Target, heat shock protein 15 from Ralstonia solanacearum: MKVSTDADGRVRIDKWLWAARFFKTRSQATDAVERGRVQLNDQPVRPAKDVKIGDRVRVVAHEQQWEVDVLALAEVRGPASVAQTLYAETQASRLKRAEEGERRRLYREPATQIAGRPTKRDRRRIDKLGD

Starting nanobody: QVQLQESGGGLVQAGESLRLSCAASGGTLSDYNMGWFRQAPGKEREFVASITWRGIPDYAMDFVKGRFTISRDNSKNTLYLQMNSLKPEDTAVYYCAALEKGYVARDERFYIYWGQGTQVTVSS

The site centred on the target's loop from Ala72 to Val76 and the nearby helical residues Val82, Thr85 and Leu86. In the binder's CDR3, Gly102 and Val104 made backbone-to-backbone hydrogen bonds with target Glu75 and Leu73, respectively. Binder Tyr103 and Phe110 covered the largely hydrophobic surface across loop and helix, while Arg106 rested against target Ile53. From CDR2, Ile56 reached target Asp8.

Numbering is sequential along each chain rather than by an antibody scheme. All structures and outcomes here were computed predictions, and none was tested by experiment.

## Variant 1: position 110

For binding to the target, p.Phe110Trp was predicted to be beneficial. Phenylalanine had lain against target Ala72, Thr85 and Leu86; tryptophan kept these and added Val82, so the larger ring probably covered the patch more fully. Binder Thr52 also gained contact with target Gly9. This variant became the parent, the best design so far and the basis for further changes.

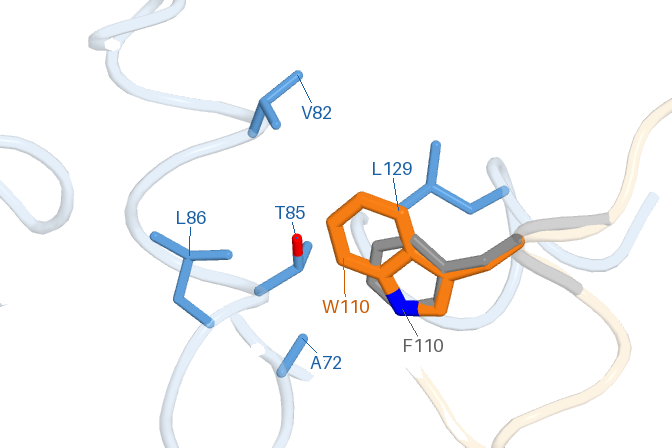
The p.Phe110Trp change near target Ala72, Val82, Thr85 and Leu86, with the old binder overlaid on the new pose (old side chain gray, new orange, target blue). Throughout, dashed lines are the polar contacts of just the one model drawn; the description keeps to bonds found in a majority of the models.

## Variant 2: positions 52, 53 and 104

In this binder, p.Thr52Ser, p.Trp53Ser and p.Val104Ser together sharply reduced predicted binding. No reliable complex emerged. In the parent, Thr52 met target Gly9, Trp53 had no stable partner, and Val104 lay against target Leu73. Losing that hydrophobic contact was a plausible cause, though it was not isolated.

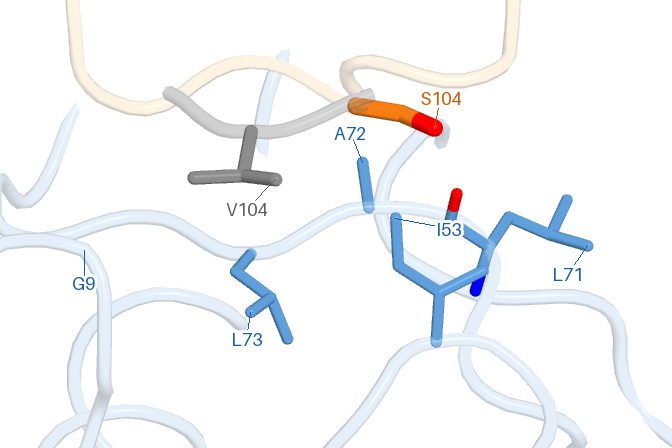
The p.Val104Ser change, overlaid on the parent's pose, near target Ile53 and Leu73.

## Variant 3: positions 52 and 104

Pairing p.Thr52Ser with p.Val104Arg weakened modelled affinity. Ser52 only grazed target Asp8 and Gly9, whereas Arg104 kept both the backbone bond and the packing with target Leu73. Looser CDR2 contact, or a charge beside a hydrophobic residue, could have been responsible.

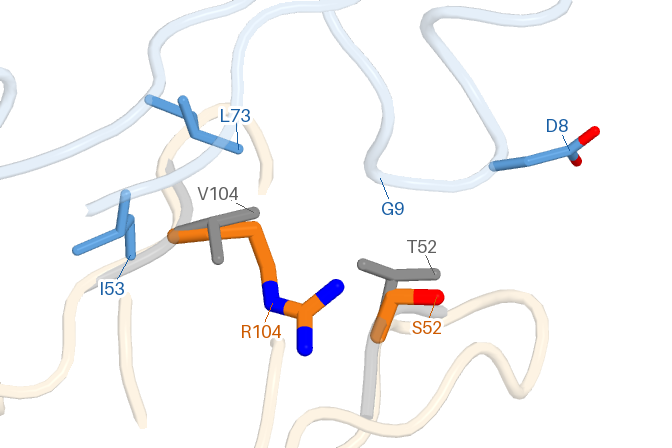
The p.Val104Arg and p.Thr52Ser changes with target Asp8, Gly9, Ile53 and Leu73.

## Variant 4: position 58

The p.Asp58Tyr variant was predicted to lose a great deal of affinity. Aspartate had brushed target Ile53, and tyrosine made similarly faint contact with target Gly9 and Leu73. These contacts did not explain so large a loss.

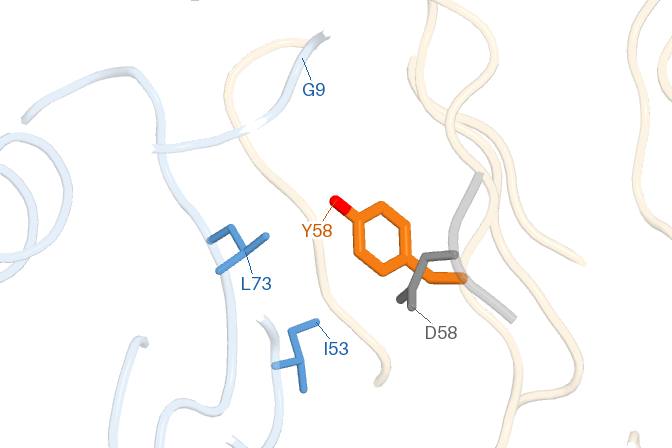
The p.Asp58Tyr change with target Gly9, Ile53 and Leu73.

## Variant 5: positions 58, 103 and 109

For this binder, p.Asp58Gly, p.Tyr103Glu and p.Arg109Ser severely hindered predicted binding. The binding mode became uncertain. Tyr103 had nestled among target Ala74, Val76, Val82 and Leu86, probably a poor setting for a carboxylate. However, Arg109 had contacted target Leu129, and position 58 had already appeared sensitive, so any of the changes could have contributed.

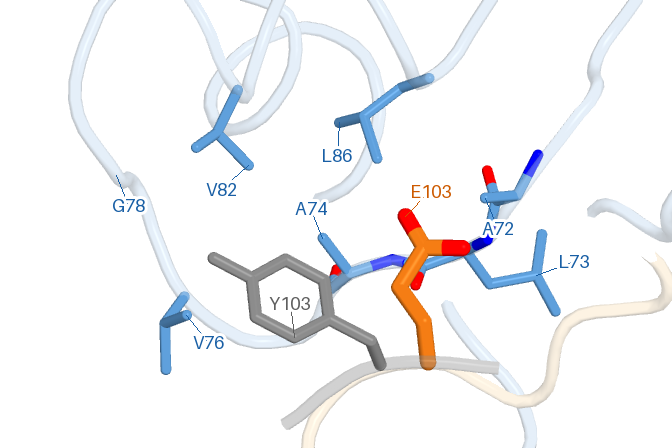
The p.Tyr103Glu change, overlaid on the parent's pose, near target Ala74, Val76, Val82 and Leu86.

## Variant 6: positions 54, 56 and 102

The combination of p.Arg54Ser, p.Ile56Leu and p.Gly102Val was beneficial for computed binding. Position 54 stayed against target Asp8 but exchanged a salt bridge for a hydrogen bond, and position 56 shifted from target Gly9 to Arg10. Val102 retained the backbone bond to target Glu75 and gave target Val76 a side chain to lean on. No single change could be credited, and all were carried into the new parent.

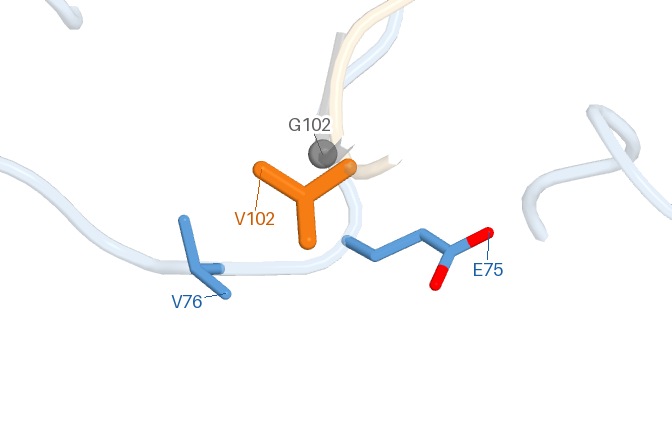
The p.Gly102Val change with target Glu75 and Val76.

## Variant 7: position 102

In this binder, p.Val102Ser did not appreciably alter predicted binding. Serine preserved the backbone bond to target Glu75 and the contact with Val76, suggesting that a hydrophobic side chain was unnecessary here. The parent kept valine.

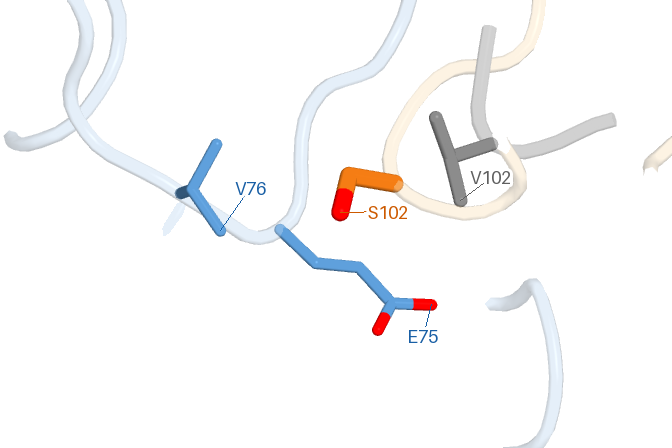
The p.Val102Ser change with target Glu75 and Val76.

## Variant 8: position 53

As for p.Trp53Thr, it left modelled affinity about as it was. Tryptophan lay against target Asp8 in this parent, while threonine found no lasting partner, so that contact seemed to contribute little. Tryptophan was retained.

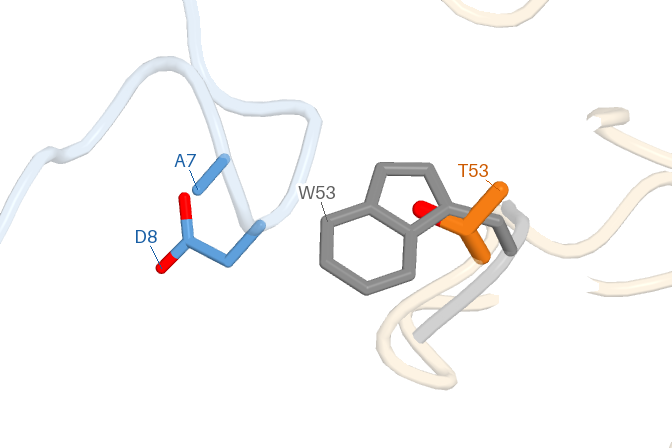
The p.Trp53Thr change with target Ala7 and Asp8.

## Variant 9: positions 102, 103 and 105

The variant with p.Val102Ile, p.Tyr103Trp and p.Ala105His was expected to lose much of its affinity. It could not be placed reliably on the target. Val102 had met target Glu75 and Val76, Tyr103 had fitted against target Ala74, Val76 and Val82, and Ala105 had skimmed target Ile53, Leu71 and Ala72. Enlarging them all may have crowded the paired backbones apart.

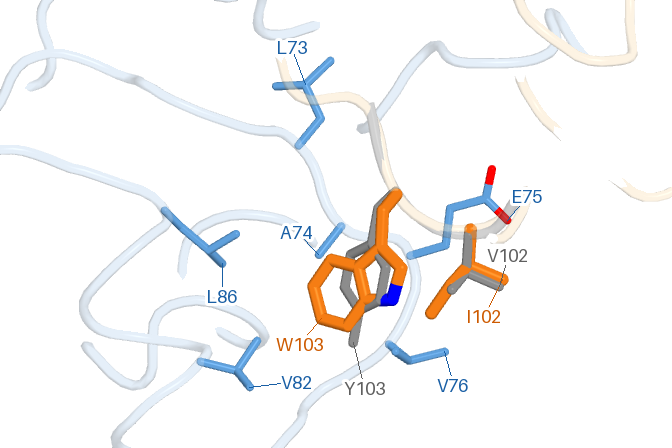
The p.Tyr103Trp and p.Val102Ile changes, overlaid on the parent's pose, near target Ala74, Glu75, Val76 and Val82.

## Variant 10: positions 56, 58 and 106

For this binder, p.Leu56Thr, p.Asp58Tyr and p.Arg106Tyr greatly hindered computed binding. No convincing arrangement was found. Leu56 had rested on target Arg10 and Arg106 on target Ile53, but p.Asp58Tyr had been very damaging alone in an earlier parent and might have sufficed here.

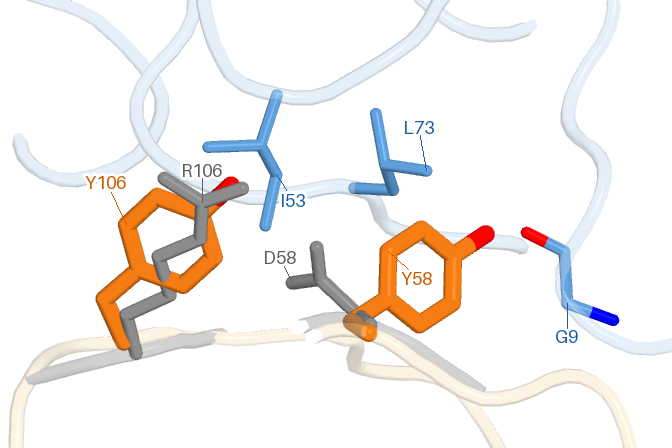
The p.Arg106Tyr and p.Asp58Tyr changes, overlaid on the parent's pose, near target Gly9, Ile53 and Leu73.

## Variant 11: positions 52 and 104

For predicted binding, p.Thr52Asn with p.Val104Leu was beneficial. Where threonine had leaned on target Gly9, asparagine hydrogen-bonded to the backbone of target Asp8. Leu104 kept valine's interactions with target Leu73 and extended to target Ile53, while binder Trp53 gained contact with target Ala7 and Gly9. The amide's bond and the longer hydrophobic side chain may each have helped. This variant became the parent.

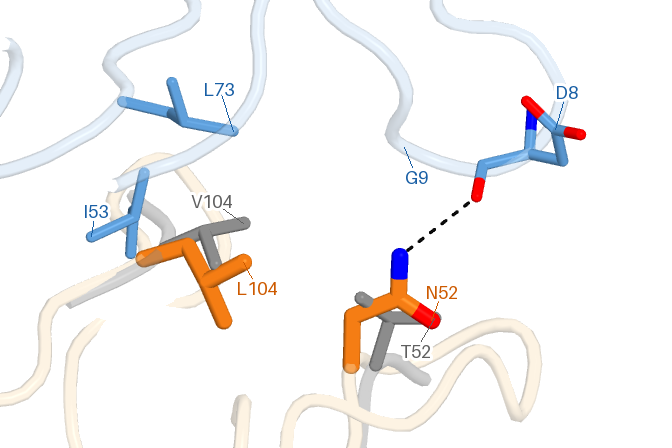
The p.Val104Leu and p.Thr52Asn changes with target Asp8, Gly9, Ile53 and Leu73.

## Variant 12: positions 56, 103 and 104

In this binder, p.Leu56Ile, p.Tyr103Gln and p.Leu104Arg strongly reduced modelled binding. The complex was left ill-defined. Polar side chains replaced Tyr103 and Leu104, which had covered target Ala74, Val76, Val82, Ile53 and Leu73. That probably mattered more than reshaping position 56 beside target Arg10, although the effects were not separated.

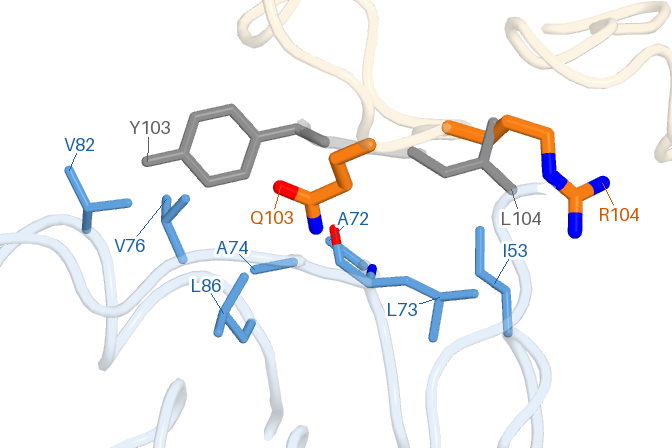
The p.Tyr103Gln and p.Leu104Arg changes, overlaid on the parent's pose, near target Ile53, Leu73, Val76 and Val82.

## Variant 13: position 103

On its own, p.Tyr103Gln greatly weakened predicted affinity. It was enough to leave the binder without a dependable pose. Presumably a flexible, polar amide could not replace the aromatic ring against target Ala74, Val76 and Val82.

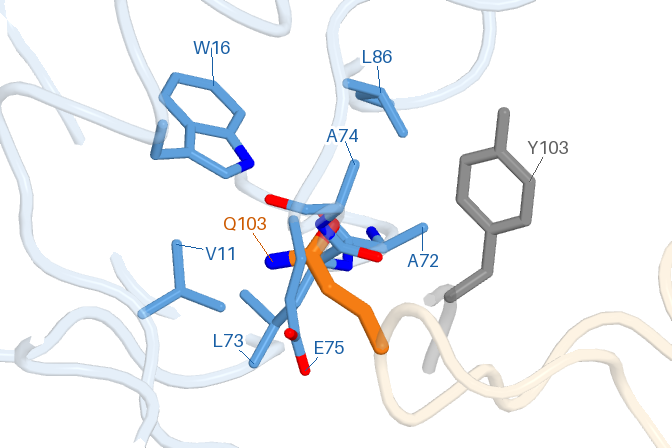
The p.Tyr103Gln change, overlaid on the parent's pose, near target Leu73, Ala74, Glu75 and Leu86.

## Variant 14: positions 52, 54 and 56

The variant with p.Asn52Thr, p.Ser54Arg and p.Leu56Ile suffered a large loss of computed affinity. Restoring the starting CDR2 removed the hydrogen bonds from Asn52 and Ser54 to the backbone of target Asp8, along with the packing of Leu56 on target Arg10 and of Trp53 on target Gly9. Thr52 and Ile56 merely brushed the target, and Arg54 did not recover its salt bridge. CDR2 therefore seemed to matter even with the CDR3 sequence untouched.

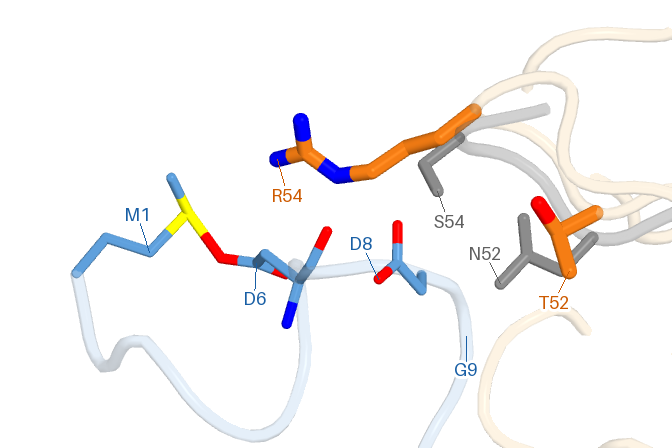
The p.Ser54Arg and p.Asn52Thr changes with target Asp6, Asp8 and Gly9.

## Variant 15: positions 58, 103 and 105

For this binder, p.Asp58Glu, p.Tyr103Val and p.Ala105Ser badly hindered predicted binding. No trustworthy pose resulted. Valine, though hydrophobic, may have been too short to span target Ala74, Val76 and Val82 as tyrosine had. Binder Asp58 and Ala105 had made only marginal contacts, but their replacement could also have contributed.

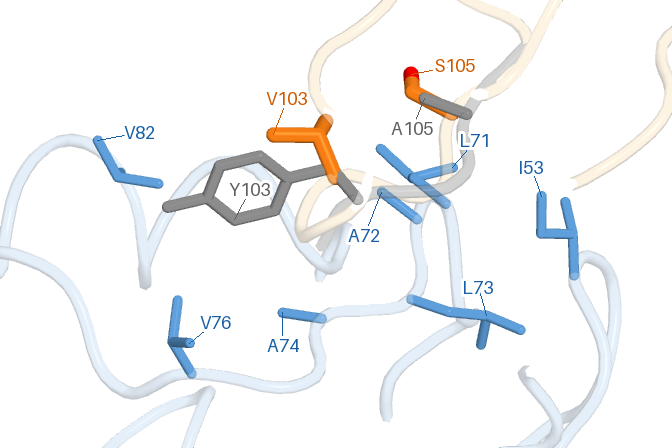
The p.Tyr103Val and p.Ala105Ser changes, overlaid on the parent's pose, near target Ile53, Ala72, Ala74, Val76 and Val82.

## The best design and what the target favored

Variant 11 was the best overall, with predicted binding far better than the starting nanobody's. It carried p.Thr52Asn, p.Arg54Ser, p.Ile56Leu, p.Gly102Val, p.Val104Leu and p.Phe110Trp.

Final sequence: QVQLQESGGGLVQAGESLRLSCAASGGTLSDYNMGWFRQAPGKEREFVASINWSGLPDYAMDFVKGRFTISRDNSKNTLYLQMNSLKPEDTAVYYCAALEKVYLARDERWYIYWGQGTQVTVSS

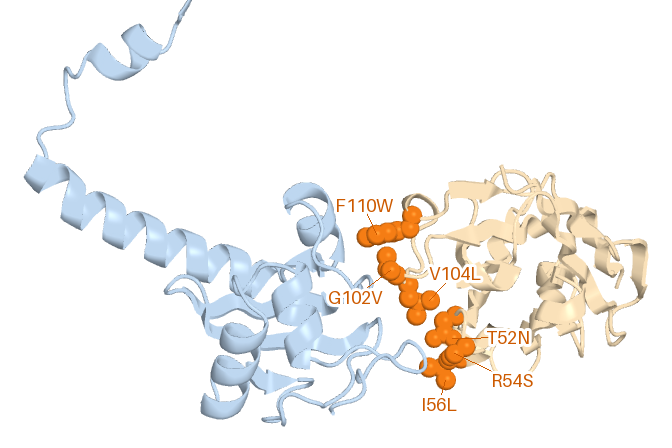
The whole final complex, with the target pale blue, the binder pale orange and side chains that differ from the start as orange spheres.

The predictions favored a CDR3 that paired its backbone at positions 102 and 104 with target Glu75 and Leu73 and covered the surrounding hydrophobic surface. That meant tyrosine at 103 against target Ala74, Val76 and Val82, tryptophan at 110 against the helix, and an aliphatic residue such as leucine at 104, which shared target Ile53 with binder Arg106. Valine and serine served about equally at 102.

In CDR2, the models preferred a combination of short hydrogen-bonding side chains, Asn52 and Ser54, at target Asp8, with Leu56 against target Arg10. Binder position 53 tolerated threonine in the one parent where it was tried.

The clearest things to avoid were glutamine at binder position 103 and tyrosine at 58. Other replacements of Tyr103, serine or arginine at 104, and added bulk across 102, 103 and 105 were also disfavored, though only ever seen in combination with other changes.